# Nanobody design against an archaeal acylphosphatase

The target was the acylphosphatase of a Candidatus Woesearchaeota archaeon.

Target sequence: MPSKRYHFTVHGRVQGVFFRKHIKEKADKLGVKGYVKNGSDGNSVEVVAEGEEQQLKELLKFCKIGPTAAKVNRVDFNEAEFENAFGEFVIEY

Starting nanobody, numbered sequentially: QVQLVESGGGVVQAGGSLRLSCAASGSSFKVEFWAWYRQAPGNVRRLVAAIDTNNGATNYEDSVRGRFTISRDNAENTVSLQMNSLKPEDTAIYYCNVLYLDSDSGSYRESWGQGTQVTVSS

Backbone model:
């Protein structure tokens, strides 16, 4: 299975609800590397994720549901070129 | 590329039932995940229920748990939402959403239905 890179933008009531923490926890369990940060609009989080396609699919499914406190409106996502750019998954500020 | 057609909406009295259906069509795709969202007037769209096509695992919004049942038919590329014990607060436009693998590009993509109105009168 080739490694891939995906960019997600999760829109909704998604800041201030521990969403980034939950995304990191899920990514660590899946072995996905990259980062998550709050979007500047106050209503989004941005994810850059690298890993095997199956694990990236699972992270995307998680983002579409969100943790109980979040209200996810939509997730924009696109594939990008794999660069092997990350050694772990981190929360960025 | 994948088109979704929802059906089954309508007007029903409180306590009643409706069954929504959604069918995916297109070429060279495999459905990975279904979801139903709903949007009440003046509110944001919110997840109602989801189902993983591979293992059948489901997720429900707390307010519908025990009343709504999501199910899929992988052979027909359809998802259904059985809505029982309907309440006026269930009134919304219901949208089908699909995550699929586009076999031609090897990438995951999603599609949204146009939405179907559910109105629950007291």
């Amino acid at each position: 299975m080739p490694s891939k890179r995906y960019h997600f933008t999760v829109h909704g009531r998604v800041q201030g609800v521990f969403f980034r923490k939950h995304i990191k926890e899920k990514a660590d369990k899946l072995g996905v590397k990259g980062y998550v940060k709050n979007g500047s609009d106050g209503n989004s989080v941005e994810v850059v994720a690298e890993g095997e396609e199956q694990q990236l699919k699972e992270l995307l499914k998680f983002c579409k549901i969100g943790p109980t406190a979040a209200k996810v409106n939509r997730v924009d996502f696109n594939e990008a070129e794999f660069e092997n750019a990350f050694g772990e998954f981190v929360i960025e500020y | 590329q994948v088109q979704l057609v929802e059906s089954g909406g309508g007007v029903v009295q409180a306590g009643g039932s409706l069954r929504l259906s959604c069918a995916a069509s297109g070429s060279s795709f495999k459905v990975e995940f279904w979801a139903w969202y709903r949007q009440a007037p003046g509110n944001v769209r919110r997840l109602v229920a989801a189902i993983d096509t591979n293992n059948g695992a489901t997720n429900y919004e707390d307010s519908v748990r025990g009343r709504f049942t999501i199910s899929r038919d992988n052979a027909e590329n359809t998802v259904s939402l059985q809505m029982n014990s309907l309440k006026p607060e269930d009134t919304a436009i219901y949208y089908c959403n699909v995550l699929y693998l586009d076999s031609d590009s090897g990438s995951y993509r999603e599609s949204w239905g146009q939405g179907t109105q559910v109105t629950v009168s007291s």

All structures and outcomes here were predicted by computation, and none was measured in the laboratory.

## 1. E32N/Y108L

The first design, E32N/Y108L, had much lower predicted affinity than the starting nanobody. Binder E32 in CDR1 had formed a salt bridge with target K57, while Y108 in CDR3 had rested against target E53 and K57 and hydrogen-bonded to Y6 through the backbone. The mutant could not be placed reliably on the target. Asparagine cannot form a salt bridge, but either mutation might have been responsible.

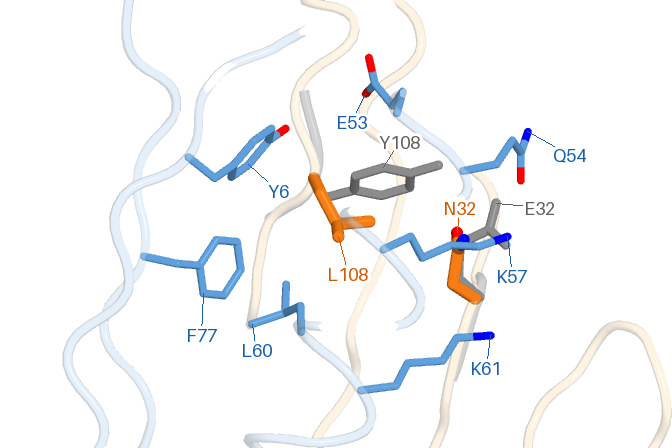
E32N/Y108L overlaid on the earlier pose near target Y6, E53 and K57, with old side chains gray, new ones orange and target residues blue. These views use one predicted model apiece and draw its polar contacts as dashes; the text goes by what most predictions agree on, which may be fewer bonds.

## 2. Y108L

Y108L alone gave higher predicted affinity and became the incumbent. Leucine kept the backbone hydrogen bond and the packing against target E53 and K57, and also packed against target Y6. Nearby, binder E32 gained a backbone hydrogen bond to target K61. A compact aliphatic side chain apparently suited this site between helix and strand, leaving E32N as the likely problem in design 1.

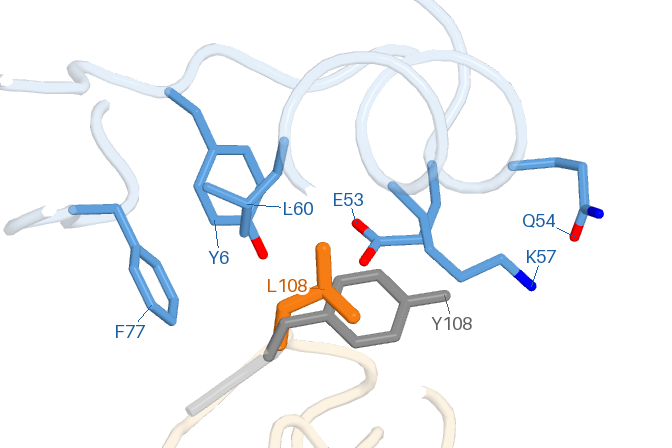
Y108L beside target Y6, E53 and K57.

## 3. L99S/S105A/L108Y

Predicted affinity was far lower with L99S/S105A/L108Y, all in CDR3, and no dependable pose emerged. Binder L99 had lain against target L60, K64 and F77, whereas S105 had only grazed target K4. Since the starting nanobody had accommodated Y108, the likeliest cause was the small, polar serine at 99 leaving a hydrophobic patch uncovered.

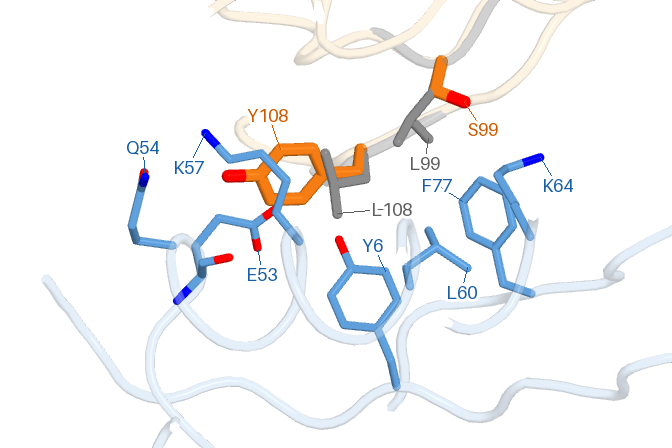
L108Y and L99S overlaid on the earlier pose near target Y6, L60 and F77.

## 4. E32L/R109T/E110D

Combining E32L in CDR1 with R109T/E110D in CDR3 also left predicted affinity much lower, with the binding mode unresolved. Leucine removed the charge that paired with target K57. Binder E110 had formed a salt bridge with target K64 and leaned on F77, which a shorter aspartate might struggle to do. Binder R109 had made little contact. The three effects could not be separated.

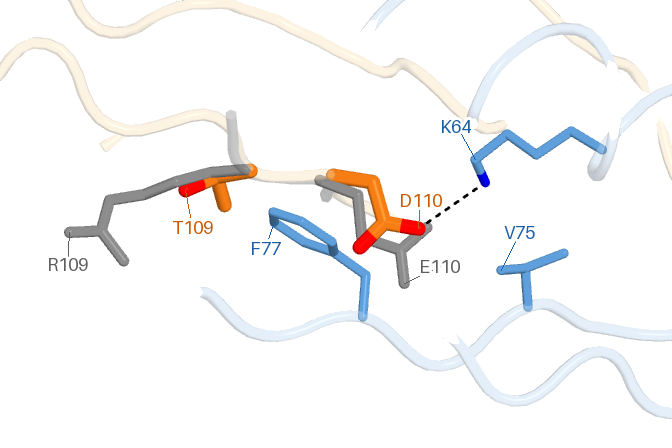
E110D and R109T near target K64, V75 and F77.

## 5. F33W/L99R

F33W/L99R sharply lowered predicted affinity. Binder F33 in CDR1 had packed along the target helix at K61, K64 and I65, and L99 had shared the contact with K64. The mutant's position was uncertain. Tryptophan may have been too bulky, or arginine may have been unwelcome beside a lysine and the hydrophobic target residues L60 and F77.

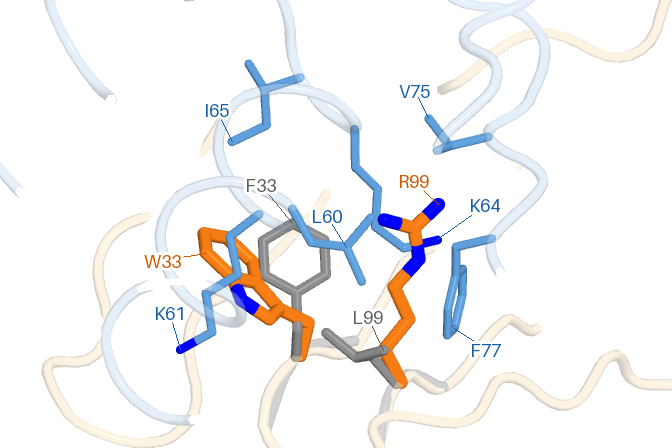
L99R and F33W overlaid on the earlier pose near target L60, K61, K64 and F77.

## 6. D52W

The CDR2 mutation D52W was enough to make predicted affinity far lower and leave no credible pose. The aspartate had formed a salt bridge with target K61, despite lying near the like-charged target E58. That pairing may have outweighed the repulsion, although tryptophan's bulk could also explain the loss.

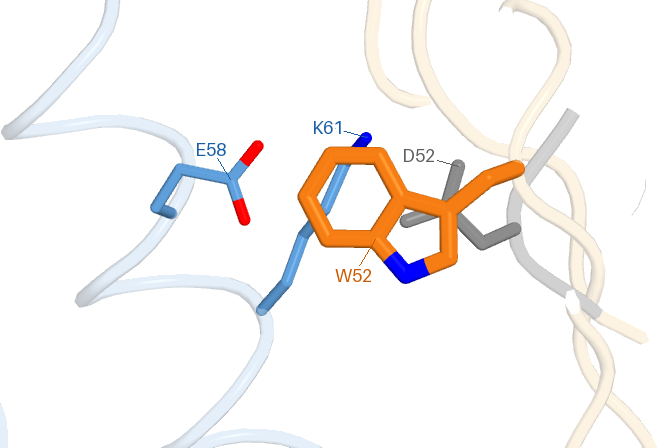
D52W beside target E58 and K61.

## 7. N97R

With N97R in CDR3, predicted affinity was much lower. The incumbent's asparagine only brushed target K64, so there was little direct contact to lose, yet the mutant had no well-defined placement. A long, positive side chain probably crowded or repelled that lysine.

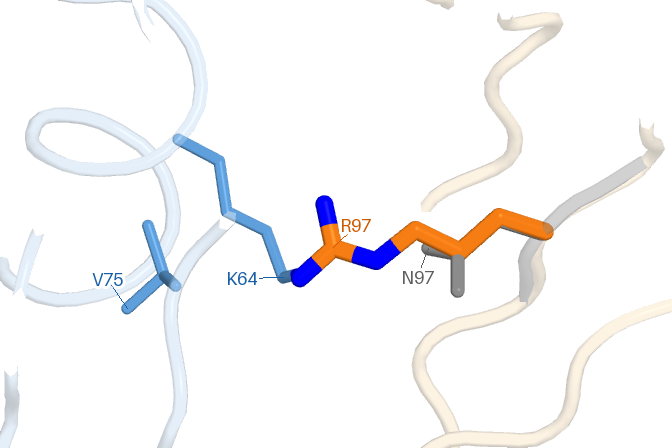
N97R overlaid on the earlier pose near target K64 and V75.

## 8. F33D

F33D brought a steep drop in predicted affinity, and the complex could not be modelled convincingly. Aspartate might seem a natural partner for target K61 and K64, but the phenylalanine had packed against both and against I65. Lysine has a long hydrocarbon stem, and this position appeared to need a nonpolar surface to cover it.

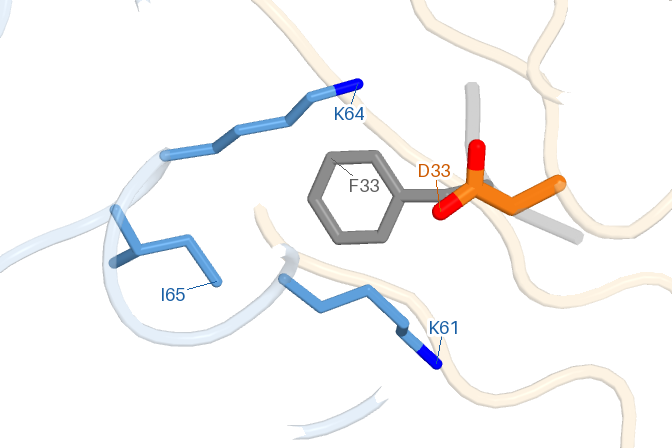
F33D beside target K61, K64 and I65.

## 9. L99D

Predicted affinity was far lower for L99D as well. The aspartate formed a salt bridge with target K64 and still touched F77, but leucine's packing against L60 and K64 disappeared, as did binder E32's backbone hydrogen bond. The new ion pair apparently could not pay for putting a charge on a hydrophobic patch.

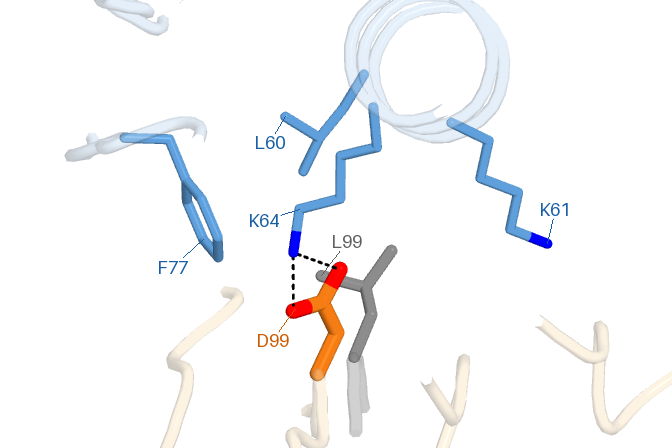
L99D among target L60, K64 and F77.

## 10. N59Y/L101F

N59Y/L101F raised predicted affinity and replaced the incumbent. In CDR2, tyrosine packed against target I65, as asparagine had. In CDR3, phenylalanine settled against target E53, which leucine had scarcely reached. The rings plausibly buried more surface, though the gain could not be assigned to either one.

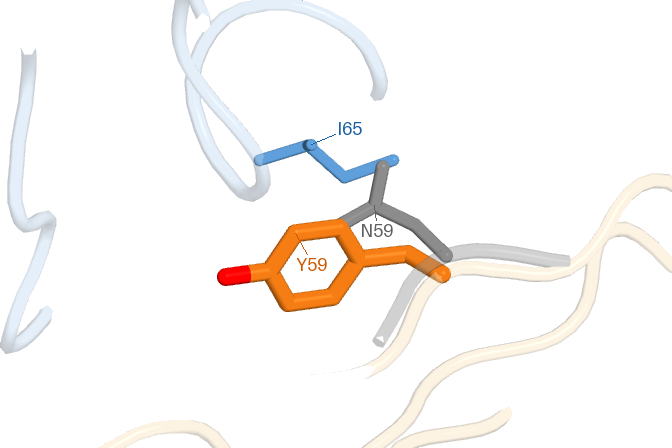
N59Y beside target I65.

## 11. D52S/F101S

The double mutant D52S/F101S had much lower predicted affinity and no trustworthy pose. It removed both the charge paired with target K61 and the ring lying on target E53. Serine is small, so this result hinted that design 6 had suffered from more than bulk, although the second mutation clouded the comparison.

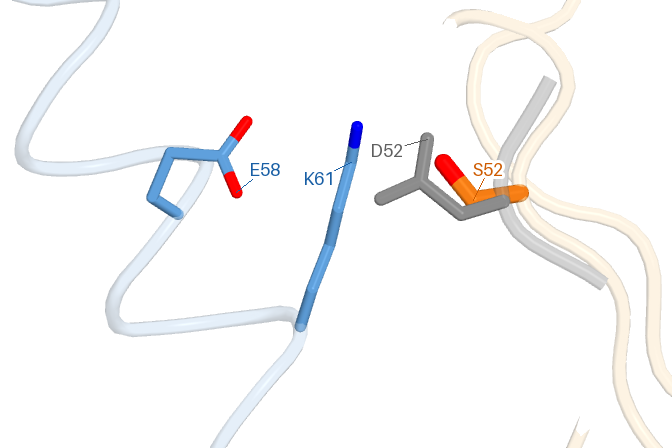
D52S beside target E58 and K61.

## 12. D52W/G106S/L108W

For D52W/G106S/L108W, predicted affinity was again far lower, and the pose was undetermined. Binder G106 in CDR3 had made a backbone hydrogen bond to target K4, near L108's bond to target Y6. Either substitution might have disturbed this arrangement, but D52W had been comparably damaging alone, so little could be concluded about them.

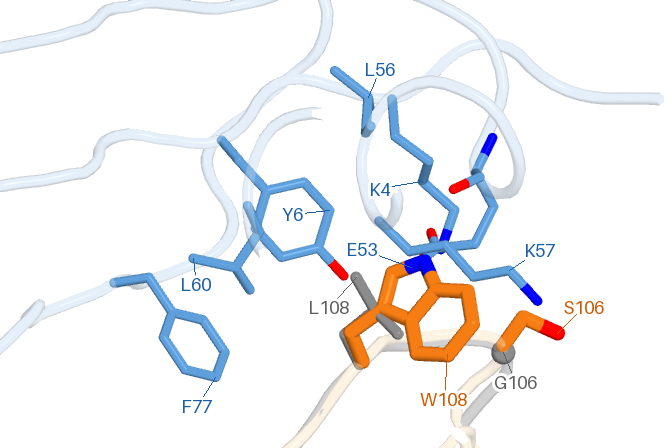
L108W and G106S overlaid on the earlier pose near target K4, Y6 and K57.

## 13. F101N

F101N left predicted affinity essentially unchanged, and the incumbent stayed. Asparagine traded the ring's packing for hydrogen bonds to target E53 and K57, while binder L108 shifted its contact from target E53 to F77. Position 101 thus seemed to accept polar or nonpolar contacts, which pointed further toward D52S as the main problem in design 11.

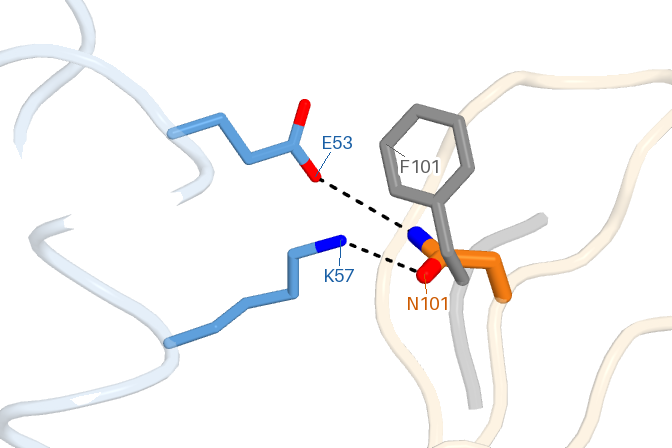
F101N beside target E53 and K57.

## 14. A50T/N54D/S105M

Predicted affinity was higher with A50T/N54D/S105M, which became the incumbent. None of the original residues had made a persistent target contact. In CDR2, D54 now formed salt bridges with target K57 and K61, though it also lay near target E58, and T50 lightly touched target I65. M105 in CDR3 made no lasting contact, and binder S107 lost its hydrogen bond to target E79. The new salt bridges were the most plausible source of the gain, but N54D was not tried alone.

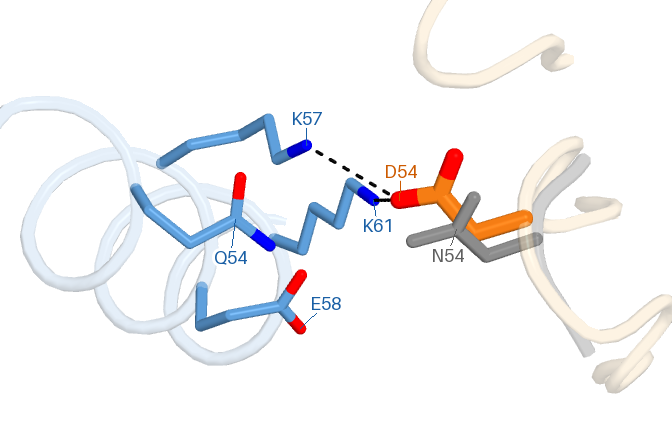
N54D near target K57, E58 and K61.

## 15. E32W

E32W made predicted affinity much lower, with no reliable placement on the target. The glutamate had supplied a salt bridge to target K57 and a backbone hydrogen bond to K61. Binder D54 evidently could not compensate. Together with the earlier asparagine and leucine variants, this suggested that the charge at 32 mattered, though size may have contributed here.

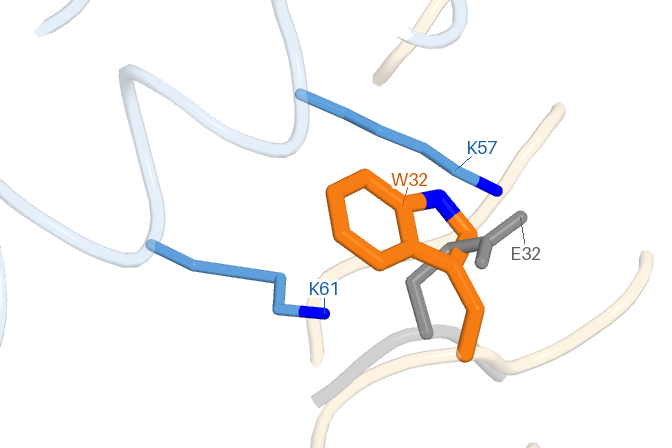
E32W beside target K57 and K61.

## 16. F33L/T50V

F33L/T50V had about the same predicted affinity as the incumbent and was not carried forward. Leucine kept the packing against target K61 and K64 but lost I65, which valine at 50 now contacted more fully than threonine had. One mutation may have offset the other, preserving nonpolar cover over the helix.

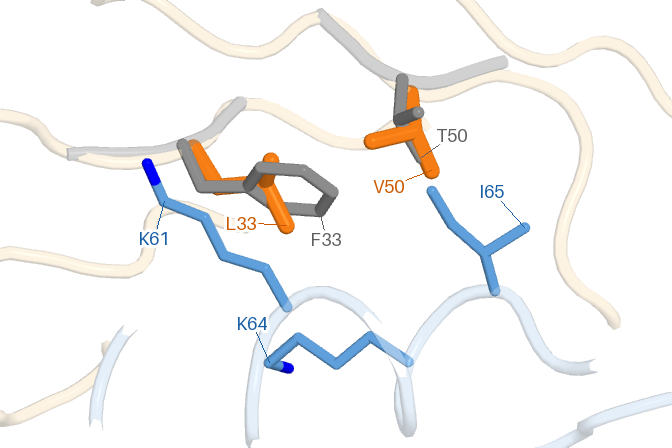
F33L and T50V beside target K61, K64 and I65.

## 17. T50A/Y59N/F101V

Predicted affinity barely moved with T50A/Y59N/F101V, so the incumbent remained. The smaller side chains made faint target contacts or none, and the salt bridges from binder D54 to target K57 and from binder E110 to target K64 were lost. In exchange, binder E32 paired with target K61, and framework residues Y37 and L47 formed hydrogen bonds with target N73. This rearrangement may have balanced the losses, and it suggested that neither ring from design 10 was essential.

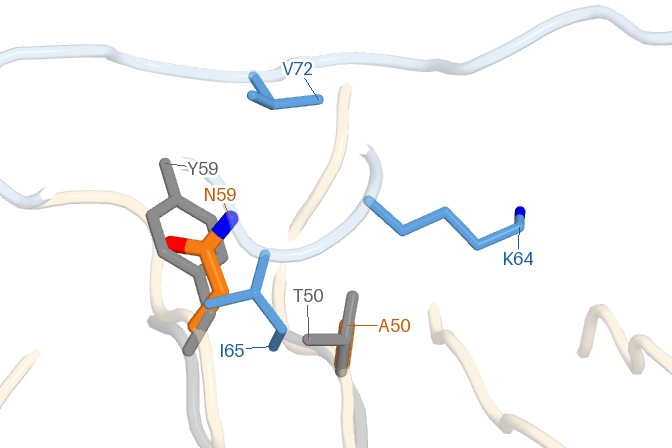
Y59N and T50A near target K64, I65 and V72, with the old binder overlaid on the new pose.

## 18. F101I/G106R/L108F

The CDR3 mutations F101I/G106R/L108F resulted in far lower predicted affinity. The backbone hydrogen bonds to target K4 and Y6 survived, and F108 additionally reached target L56 and F77. However, I101 hardly met target E53, binder F33 lost its packing on target I65, and binder E32 and D52 each lost a contact with target K61. The larger residue at 108 may have pushed the other loops off the helix, or arginine may have been unfavorable near target K4.

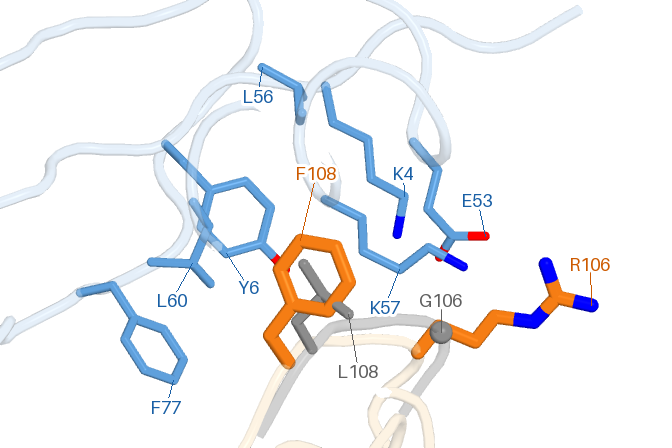
L108F and G106R near target K4, Y6, L56 and F77.

## 19. E32D/G106D/L108R

E32D/G106D/L108R had much lower predicted affinity and could not be positioned with confidence. Aspartate kept the charge at 32 but shortened its reach toward target K57. Arginine put a positive charge where leucine had packed against that same lysine, and G106D replaced a flexible glycine in the segment bonded to the target strand. Any of these could have contributed.

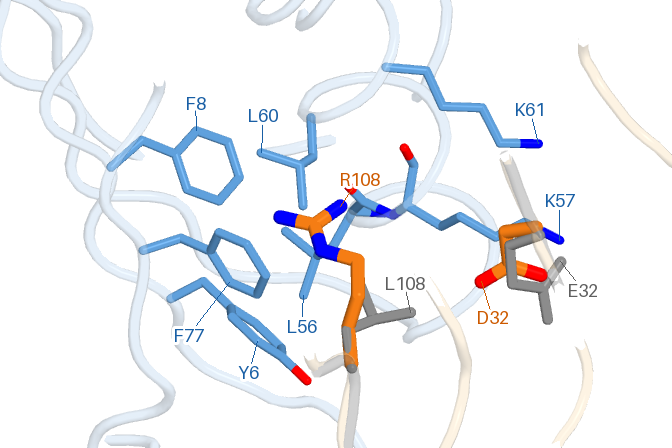
L108R and E32D overlaid on the earlier pose near target Y6, K57 and K61.

## Final design and what the predictions favored

Design 14 was the best overall, carrying A50T/N54D/N59Y/L101F/S105M/Y108L. Its interface was modelled with confidence, and its predicted affinity was far higher than that of the starting nanobody.

Final sequence: QVQLVESGGGVVQAGGSLRLSCAASGSSFKVEFWAWYRQAPGNVRRLVATIDTDNGATYYEDSVRGRFTISRDNAENTVSLQMNSLKPEDTAIYYCNVLYFDSDMGSLRESWGQGTQVTVSS

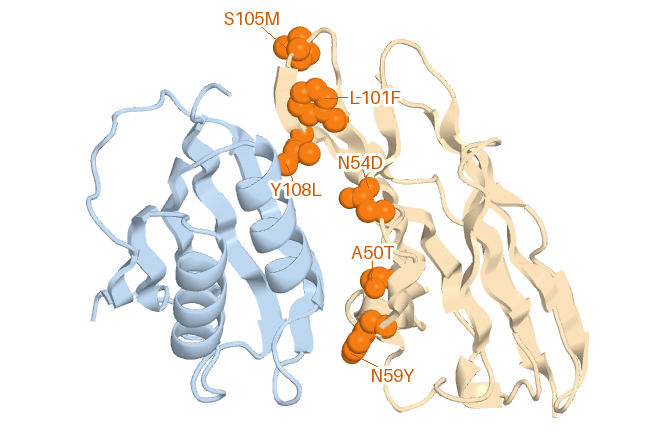
The final complex, with the target pale blue, the binder pale orange and side chains that differ from the start as orange spheres.

The predictions favored acidic side chains facing the lysines of the target helix. Binder E32 paired with target K57, D52 with K61, D54 with both, and E110 with K64. The evidence was strongest at 32 and 52, where every design carrying a replacement had much lower predicted affinity.

They also favored nonpolar packing among those charges: phenylalanine at 33, or leucine when accompanied by V50, over target K61, K64 and I65; leucine at 99 over target L60 and F77; and leucine at 108 against target Y6, E53 and K57. Binder G106 and L108 held CDR3 to the target strand through backbone hydrogen bonds. Positions 50, 59 and 101 were more permissive.

The changes to avoid, according to the predictions, were tryptophan at 32 or 52, arginine at 97, and aspartate at 33 or 99, even with a lysine nearby. Residues larger than leucine at 108 also appeared unfavorable, although only tyrosine was compared with it in isolation.